# Fitting a nanobody to a greasy, charged site on FwdD-1

Oily side chains gain from being hidden from water, while charged and polar groups pay for burial unless they find a partner. This site on FwdD-1, subunit D of tungsten formylmethanofuran dehydrogenase from Archaeoglobales, presents both kinds: methionines and phenylalanines sit among lysines, arginines and glutamates. A binder has to accommodate them all on one surface.

The target sequence, which may be one domain of the protein: MMMRFSKFLKVEADIVVARHALVMDETKSKAEPVIFLHPEFAKRSGVKEGDVVEVEANGRTVKLRAKLSENAPENGGIMPNGIFASYLTGFDGFKRFKANIEVAEGEPTSFEEILEKIKG

The starting binder, a 122-residue nanobody: ELQLVESGGGLVQAGGSLTVSCAASGFTFSKEILGWSRQAPGKERELVAGINFNGRSKYADTVKGRFTISRDNAKNTLYLQMNSLKPEDTAMYYCARESTTPSPSDDDILYWGQGTQVTVSG

Structure prediction before any mutation:
């Protein structure tokens, strides 16, 4: 069974869901589609600040804008606690999970797109 | 029309080196995921190396450290430099492109060339 090159190229990351970063604006219920990668992980993975990355976990995929943070796990990143992280974790409330990451073309997943994915 | 044409295969002695090339046309070369697979007689085709549009590459464990994939977007050409070749590397080597654009057809997503034979004698 031949694996697709897109799956072969992905890099596994430890993702922490950050509680503080998600209370950005309660009136908008919409979380920014971002992920904060540790600089060393980003360097090893070929991801630059501002790149769009495809993040896959639990059979679910979203595209997020990469930013850098020294506070992230050395082998991964931090996601805001919000709809994108919840979608990737299956809405189980996990605060830490593994994901596969790769640079992608296009724009981050919009709030409208994630709502469509959840409705399903 | 989409085309991938491999070349550069041949007979080489164990421990030797060889570079295979893939000339591509009919798609936006610089924006697609590219790679090499191989198939030895009686075995399933396996991925050897892949390279993303930003130049990041990854290798199968069996070739890591010996093979180098590269892409030249100006020439629409994909390369595989193979060093320290072993008889186990003997196979038909196929260039491949995987579309990053959604498509209703699986055939449009992943396309393979016809291959170039590499034979490593011991």
């Amino acid at each position: 069974m031949m694996m697709r090159f897109s799956k072969f190229l992905k890099v596994e990351a430890d993702i922490v869901v950050a509680r503080h970063a998600l209370v950005m604006d309660e009136t908008k219920s919409k979380a920014e589609p971002v992920i904060f990668l540790h600089p060393e992980f980003a360097k090893r993975s070929g991801v630059k600040e501002g790149d769009v990355v495809e993040v896959e976990a639990n059979g679910r995929t979203v595209k997020l804008r990469a930013k850098l943070s020294e506070n992230a796990p050395e082998n991964g990143g931090i996601m805001p606690n919000g709809i994108f992280a919840s979608y990737l974790t299956g809405f189980d409330g996990f605060k830490r999970f593994k994901a596969n990451i790769e640079v992608a073309e296009g724009e981050p997943t919009s709030f409208e797109e994630i709502l469509e994915k959840i409705k399903g | 029309e989409l085309q991938l044409v491999e070349s550069g295969g041949g007979l080489v002695q164990a421990g030797g080196s060889l570079t295979v090339s893939c000339a591509a046309s009919g798609f936006t070369f610089s924006k697609e995921i590219l790679g090499w697979s191989r198939q030895a007689p009686g075995k399933e085709r396996e991925l050897v190396a892949g390279i993303n549009f930003n130049g990041r590459s990854k290798y199968a464990d069996t070739v890591k450290g010996r093979f180098t994939i590269s892409r030249d977007n100006a020439k629409n050409t994909l390369y595989l430099q193979m060093n320290s070749l072993k008889p186990e590397d003997t196979a038909m080597y196929y260039c491949a492109r995987e579309s990053t654009t959604p498509s209703p057809s699986d055939d449009d997503i992943l396309y393979w060339g016809q291959g170039t034979q590499v034979t490593v004698s011991g």

The structures and binding effects described here, however believable, are computed rather than measured. Numbering runs sequentially along each chain, with no antibody scheme. A script chooses the edits and applies them to the best design so far, called the template.

At the start, binder framework residues R45, L47 and W112 lie against the target's N-terminal stretch, where binder I33, A96 and L110 also meet target F5. Of the binder's three variable loops, or CDRs, CDR2 reaches target E102 through E105, and CDR3 places E98 beside target R4, F5 and S6.

## 1. K31->H and G35->I

If you try K31->H and G35->I in CDR1, what would you anticipate for binding?

Result: A predicted decline, so the template stays.

Binder K31 only grazes target E105, as G35 does target F5. The variant cannot be placed reliably, leaving its contacts unknown. Isoleucine may crowd a space that suits glycine, but either edit could be responsible.

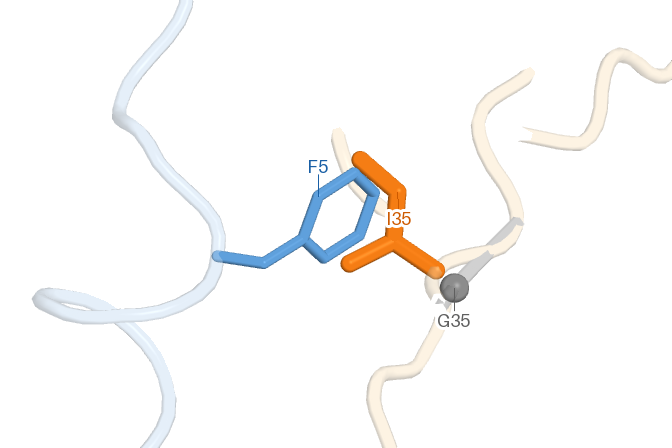
G35->I near target F5, with the variant overlaid on the earlier pose, the old side chain gray, the new one orange and target residues blue. Dashes in these pictures mark polar contacts in a single prediction; only those that persist from model to model count as bonds in the text.

## 2. I51->W

Would you classify I51->W in CDR2 as affinity-enhancing, affinity-reducing or neutral?

Result: Affinity-reducing in the prediction, and the edit is dropped.

Binder I51 sits at the fringe of target L9. No trustworthy pose emerges with tryptophan. One possibility is that its large ring disturbs how the loop sits on the nanobody itself.

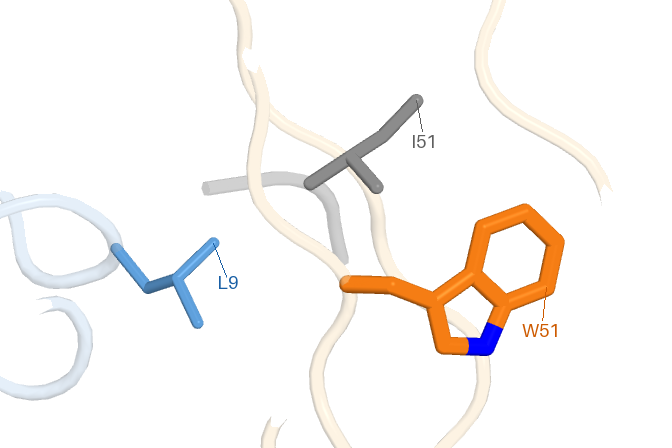
I51->W beside target L9.

## 3. N54->Q and P102->L

Compared with the template, do N54->Q in CDR2 and P102->L in CDR3 improve binding?

Result: Yes, predicted binding improves, and this design becomes the template.

Binder N54 hydrogen-bonds to the backbone of target G46 and rests on V103. The longer Q54 instead lies against target V11 and E12, bonding to the E12 backbone. Binder P102 has no lasting contact, whereas L102 nestles against target P39, A42, K43 and L68 and makes a backbone hydrogen bond with E49. Leucine offers both an oily side chain and the backbone NH that proline lacks.

The whole pose shifts, too. Binder N52 now bonds to the backbone of target K10, while binder R56 loses its salt bridge to target E102. Neither edit can be credited alone.

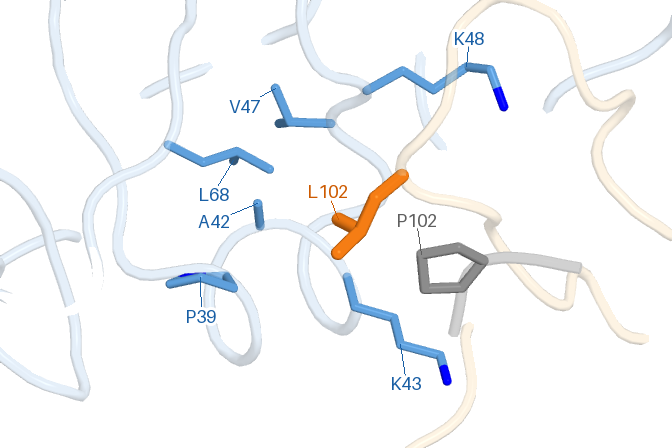
P102->L near target P39, A42, K43, K48 and L68, with the earlier binder overlaid on the variant's pose.

## 4. T100->V and D108->T

Is the CDR3 pair T100->V and D108->T worth pursuing?

Result: Not for binding, which is predicted to be about the same. The template stays.

Binder V100 keeps threonine's contact with target G46 and adds K48. Binder D108 forms salt bridges with target R4 and K48, while T108 touches and hydrogen-bonds to R4. Binder T101 and S103 also lose their hydrogen bonds to target K48. The new contacts may offset these losses, or the lost bonds may be worth little in water.

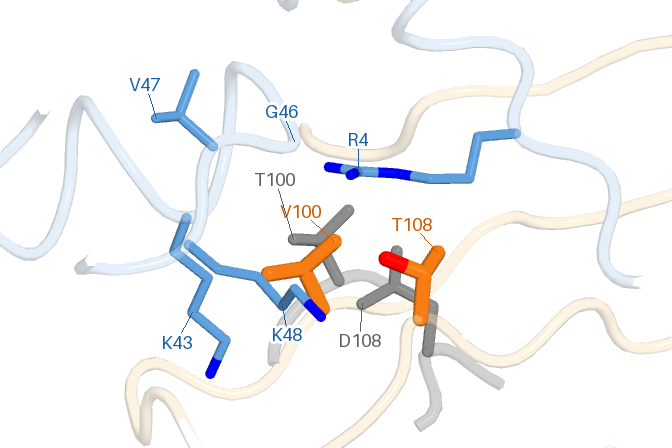
T100->V and D108->T with target R4, G46 and K48.

## 5. Q54->F

Does Q54->F in CDR2 make a stronger binder than the template, or a weaker one?

Result: A far weaker one, as modelled. Q54 stays.

Glutamine contacts target V11 and E12 and hydrogen-bonds to the E12 backbone. The phenylalanine variant has no dependable pose. Its bulky ring cannot replace an amide's hydrogen bond, which suggests that this position needs a slimmer, polar side chain.

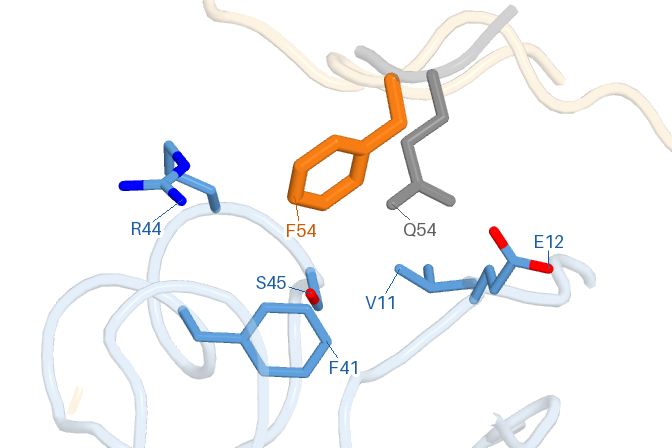
Q54->F among target V11, E12, F41, R44 and S45.

## 6. E98->D and D108->A

What would you expect from E98->D and D108->A in CDR3?

Result: A decline in computed binding, so neither is kept.

Binder E98 lies against target R4 and S6, bonding to the S6 side chain and the backbone of F5 and S6. The shorter D98 keeps the backbone bonds and touches F5, but misses the serine side chain. Binder A108 touches target R4 without the salt bridges to R4 and K48. Design 4 tolerates losing those bridges, which casts suspicion on the shortening at 98, although alanine also lacks threonine's hydrogen bond.

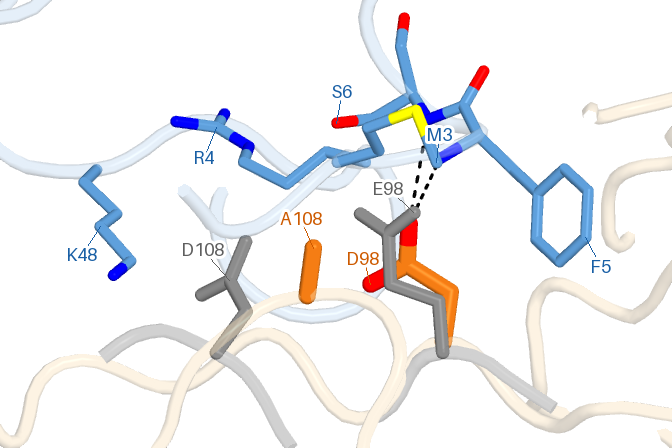
E98->D and D108->A with target R4, F5, S6 and K48.

## 7. K58->W

Is K58->W in CDR2 affinity-enhancing, affinity-reducing or neutral?

Result: Affinity-enhancing, by prediction. W58 joins the template.

In the template, binder K58 rests against target F8. Tryptophan covers both F8 and L9, and its broad ring plausibly shields these oily side chains better, while removing a positive charge near a lysine-rich stretch. The gain comes even though binder T101 and S103 lose their hydrogen bonds to target K48.

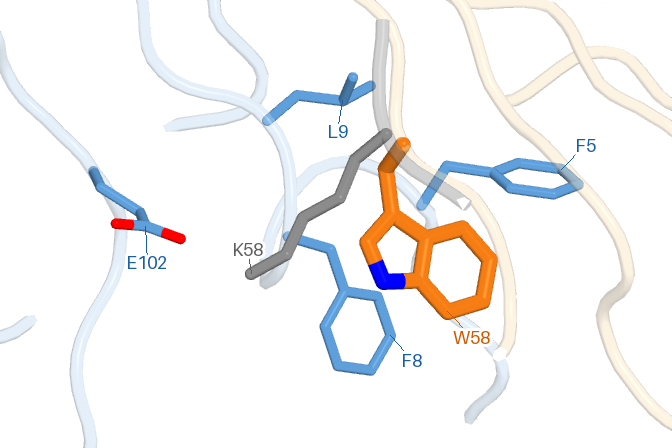
K58->W with target F5, F8, L9 and E102.

## 8. I33->D and I51->W

Does binding improve over the template with I33->D in CDR1 and I51->W in CDR2?

Result: No, predicted binding falls sharply, and both are discarded.

Binder I33 sits against target F5 and S6, and I51 brushes L9. The variant yields no reliable pose. W51 is already unfavorable alone in design 2, and putting a charge beside target F5 probably adds a penalty.

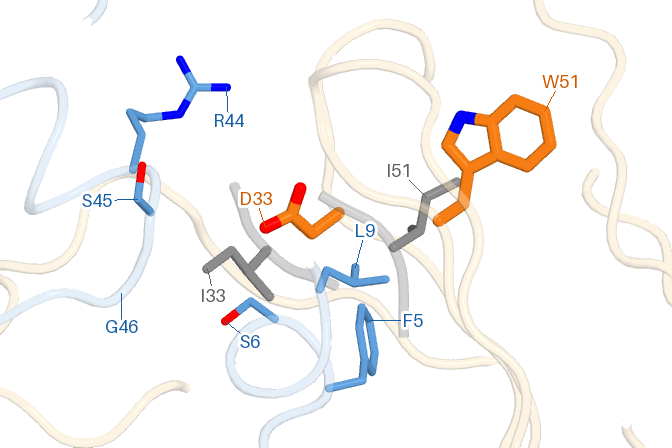
I33->D and I51->W with target F5, S6, L9 and S45.

## 9. K31->L and S99->D

Are K31->L in CDR1 and S99->D in CDR3 worth pursuing together?

Result: Yes, the design is predicted to bind better and becomes the template.

The edited residues' own contacts do not explain this. Binder K31 leans on target R44, L31 scarcely reaches it, and neither residue at 99 holds a steady contact. Nearby, binder T100 gains hydrogen bonds to target K43 and K48, while binder L102 leaves target P39 and A42. Removing a positive charge and adding a negative one may suit this basic surface, but the edits are not tested separately.

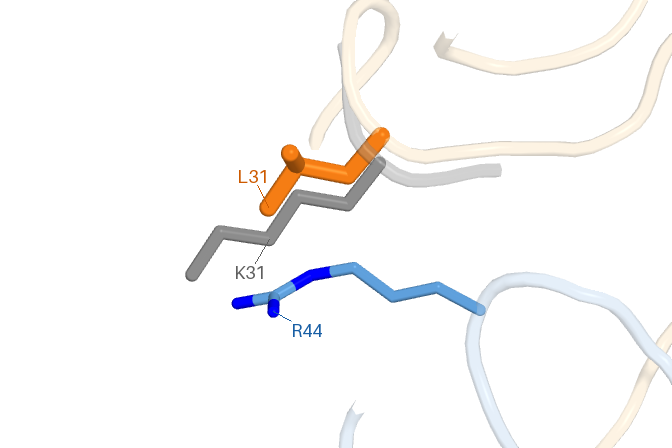
K31->L beside target R44.

## 10. I51->F and N52->W

With I51->F and N52->W in CDR2, is the binder stronger or weaker than the template?

Result: Much weaker in the prediction, so the template stands.

Binder N52 hydrogen-bonds to the backbone of target K10, while I51 is only marginally in touch with L9. No credible pose is found for the variant. Adjacent large rings could distort the loop and cost it that bond.

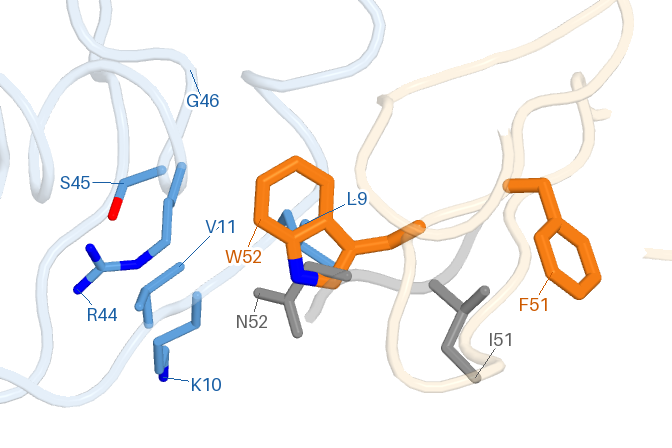
I51->F and N52->W near target L9, K10, V11 and S45.

## 11. S57->T

What outcome would you anticipate from S57->T in CDR2?

Result: Essentially no predicted change, and S57 stays.

Serine and threonine both just skim target L9. The added methyl group appears to find nothing useful to cover.

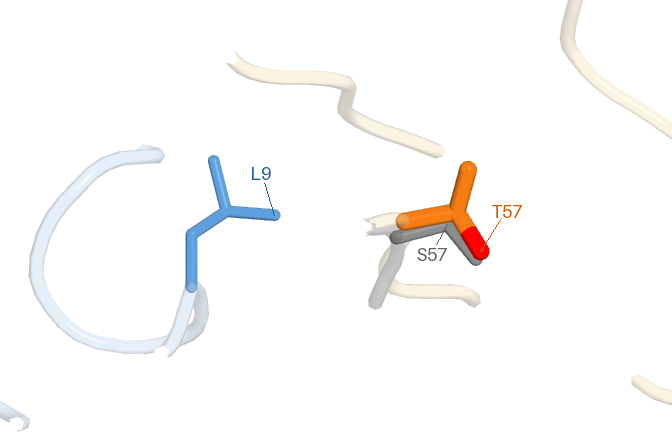
S57->T beside target L9.

## 12. A96->L

How would you classify A96->L in CDR3: enhancing, reducing or neutral for affinity?

Result: Strongly affinity-reducing, as computed. A96 stays.

Both side chains contact target F5. With leucine, binder I33 and W58 also meet F5, but I33 and E98 no longer press against target S6, and binder T100 loses its bond to the target K43 backbone. The extra bulk seems to nudge the partners out of register, so more contact with F5 need not mean a better fit.

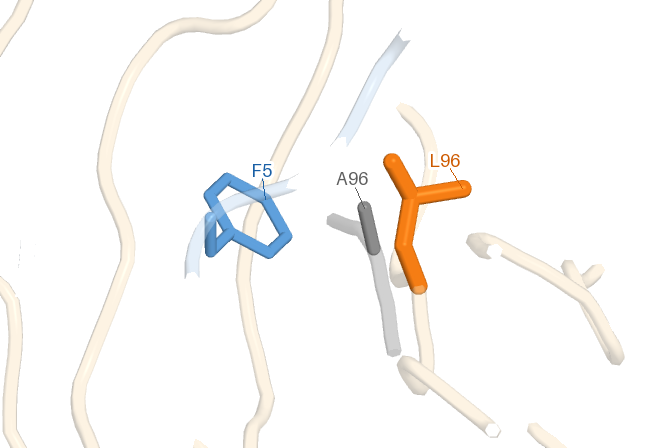
A96->L beside target F5.

## 13. I33->Q and T101->Q

Against the template, do I33->Q in CDR1 and T101->Q in CDR3 improve binding?

Result: No, modelled binding declines steeply, and neither is kept.

Binder residue 33 moves from target S6 to S45. Residue 101 stays peripheral, grazing target K43 but no longer K48. Binder T100 loses its hydrogen bonds to target K43 and K48. As in design 8, a polar replacement for I33 accompanies a large loss, though again a second edit clouds the cause.

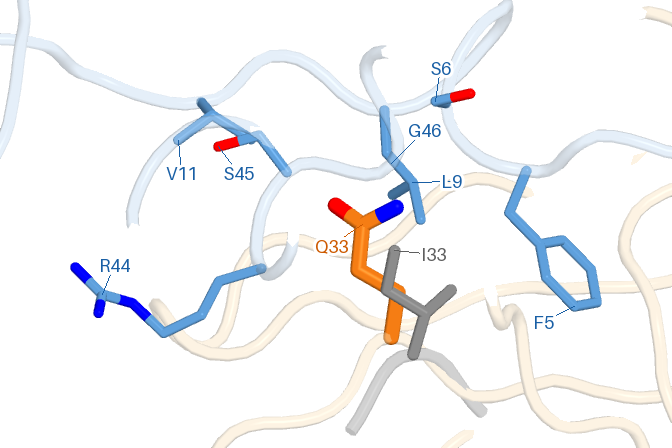
I33->Q near target F5, S6, R44 and S45.

## 14. T100->D

Is T100->D in CDR3 worth taking further?

Result: No, it is expected to bind worse. T100 stays.

Threonine rests on target G46, bonds to the K43 backbone and uses its own backbone to bond with K48. Aspartate merely lies against K43, and binder L102 also loses its backbone bond to K48. No salt bridge appears despite the nearby lysines. Since valine is tolerated in design 4, a compact, branched, uncharged side chain may be what matters.

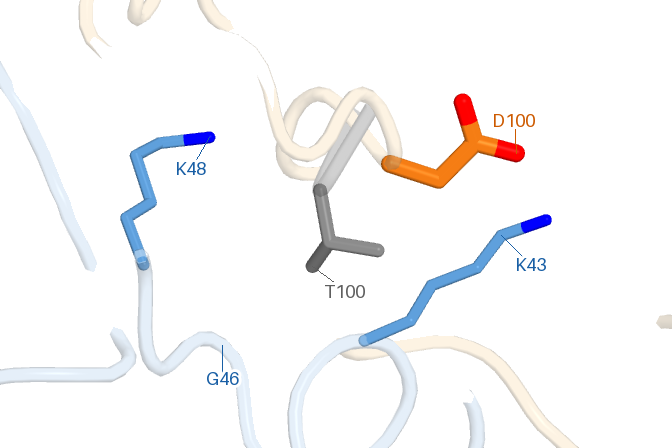
T100->D with target K43, G46 and K48.

## 15. I51->H and S57->L

Which better describes the CDR2 variant with I51->H and S57->L: stronger than the template, or weaker?

Result: Far weaker, by prediction, and both edits are dropped.

Both positions remain on the edge of target L9, so direct contacts explain little. Elsewhere, binder F53 parts from target F41 and binder I33 from target S6. Every design replacing I51 fares worse, hinting that it supports the loop's shape.

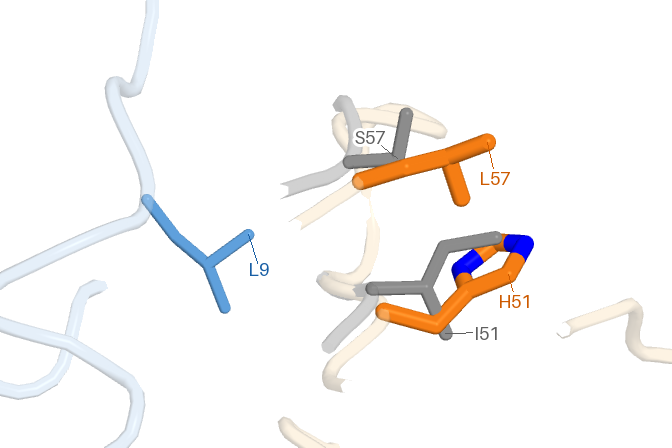
I51->H and S57->L beside target L9.

## 16. W58->R

If you put W58->R into CDR2, what happens to binding?

Result: A large predicted decline. W58 stays.

Arginine still touches target F8 and L9, but binder T100 and L102 lose their backbone bonds to target K48. Both lysine and arginine trail tryptophan here, suggesting that this oily patch prefers a neutral ring to a flexible, positively charged chain.

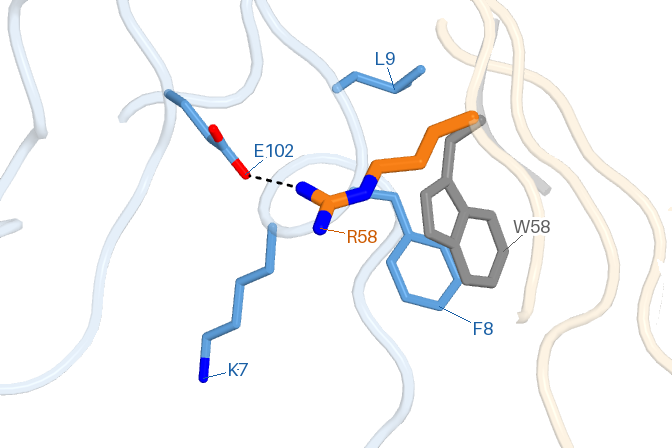
W58->R with target K7, F8, L9 and E102.

## 17. L31->I and L110->N

Do L31->I in CDR1 and L110->N in CDR3 enhance affinity, reduce it or leave it alone?

Result: They reduce predicted affinity, so the template stays.

Binder I31 makes fuller contact with target R44. Binder L110 covers target M3 and F5, whereas N110 holds no stable contact. Losing that hydrophobic cover is the likelier cause, though the pairing leaves it unproven.

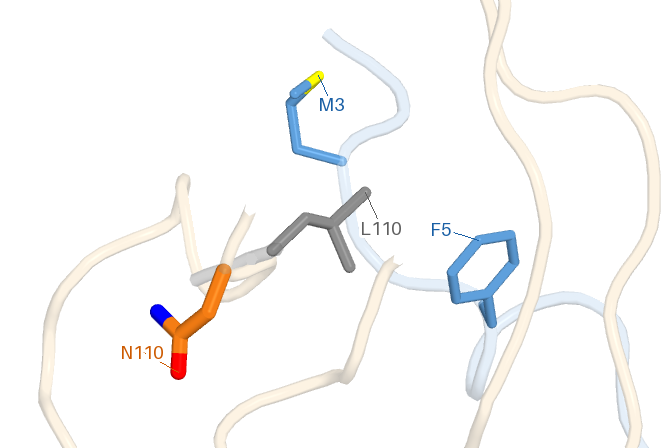
L110->N with target M3 and F5.

## What this target wants

The best design overall is design 9, which carries K31->L, N54->Q, K58->W, S99->D and P102->L. It is predicted to bind far better than the start, with a confidently modelled interface.

Its sequence: ELQLVESGGGLVQAGGSLTVSCAASGFTFSLEILGWSRQAPGKERELVAGINFQGRSWYADTVKGRFTISRDNAKNTLYLQMNSLKPEDTAMYYCAREDTTLSPSDDDILYWGQGTQVTVSG

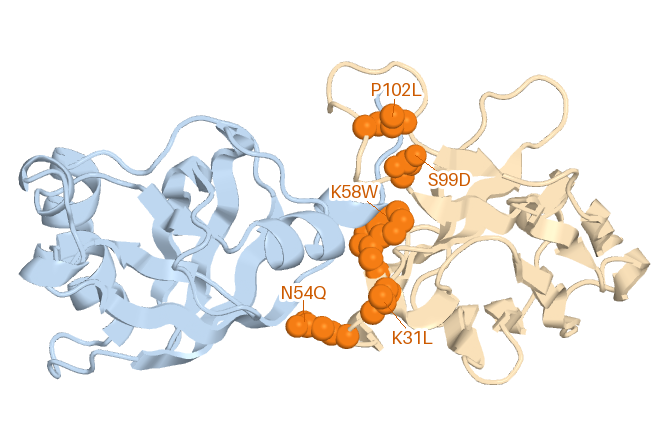
The final complex, with the target pale blue, the binder pale orange and side chains that differ from the start as orange spheres.

The predictions favor well-fitted hydrophobic cover for the target's N-terminal stretch: binder L47 and L110 on target M3 and F5, a small A96 against F5, and aromatic W58 over F8 and L9. Beside target S6, they favor designs that keep the nonpolar binder I33.

Around that patch, they favor hydrogen bonds to the target's backbone. Binder E98 has the reach for target F5 and S6, and the binder amides N52 and Q54 meet target K10 and E12. The compact binder T100 bonds to target K43, while its backbone and that of L102 engage target K48.

They disfavor extra bulk at binder position 96, rings at 51 or 54, positive charge at 58 and aspartate at 100. With less certainty, because those edits come in pairs, they also argue against bulk at 35 or 52, polar residues at 33 or 110, and a shorter acid at 98.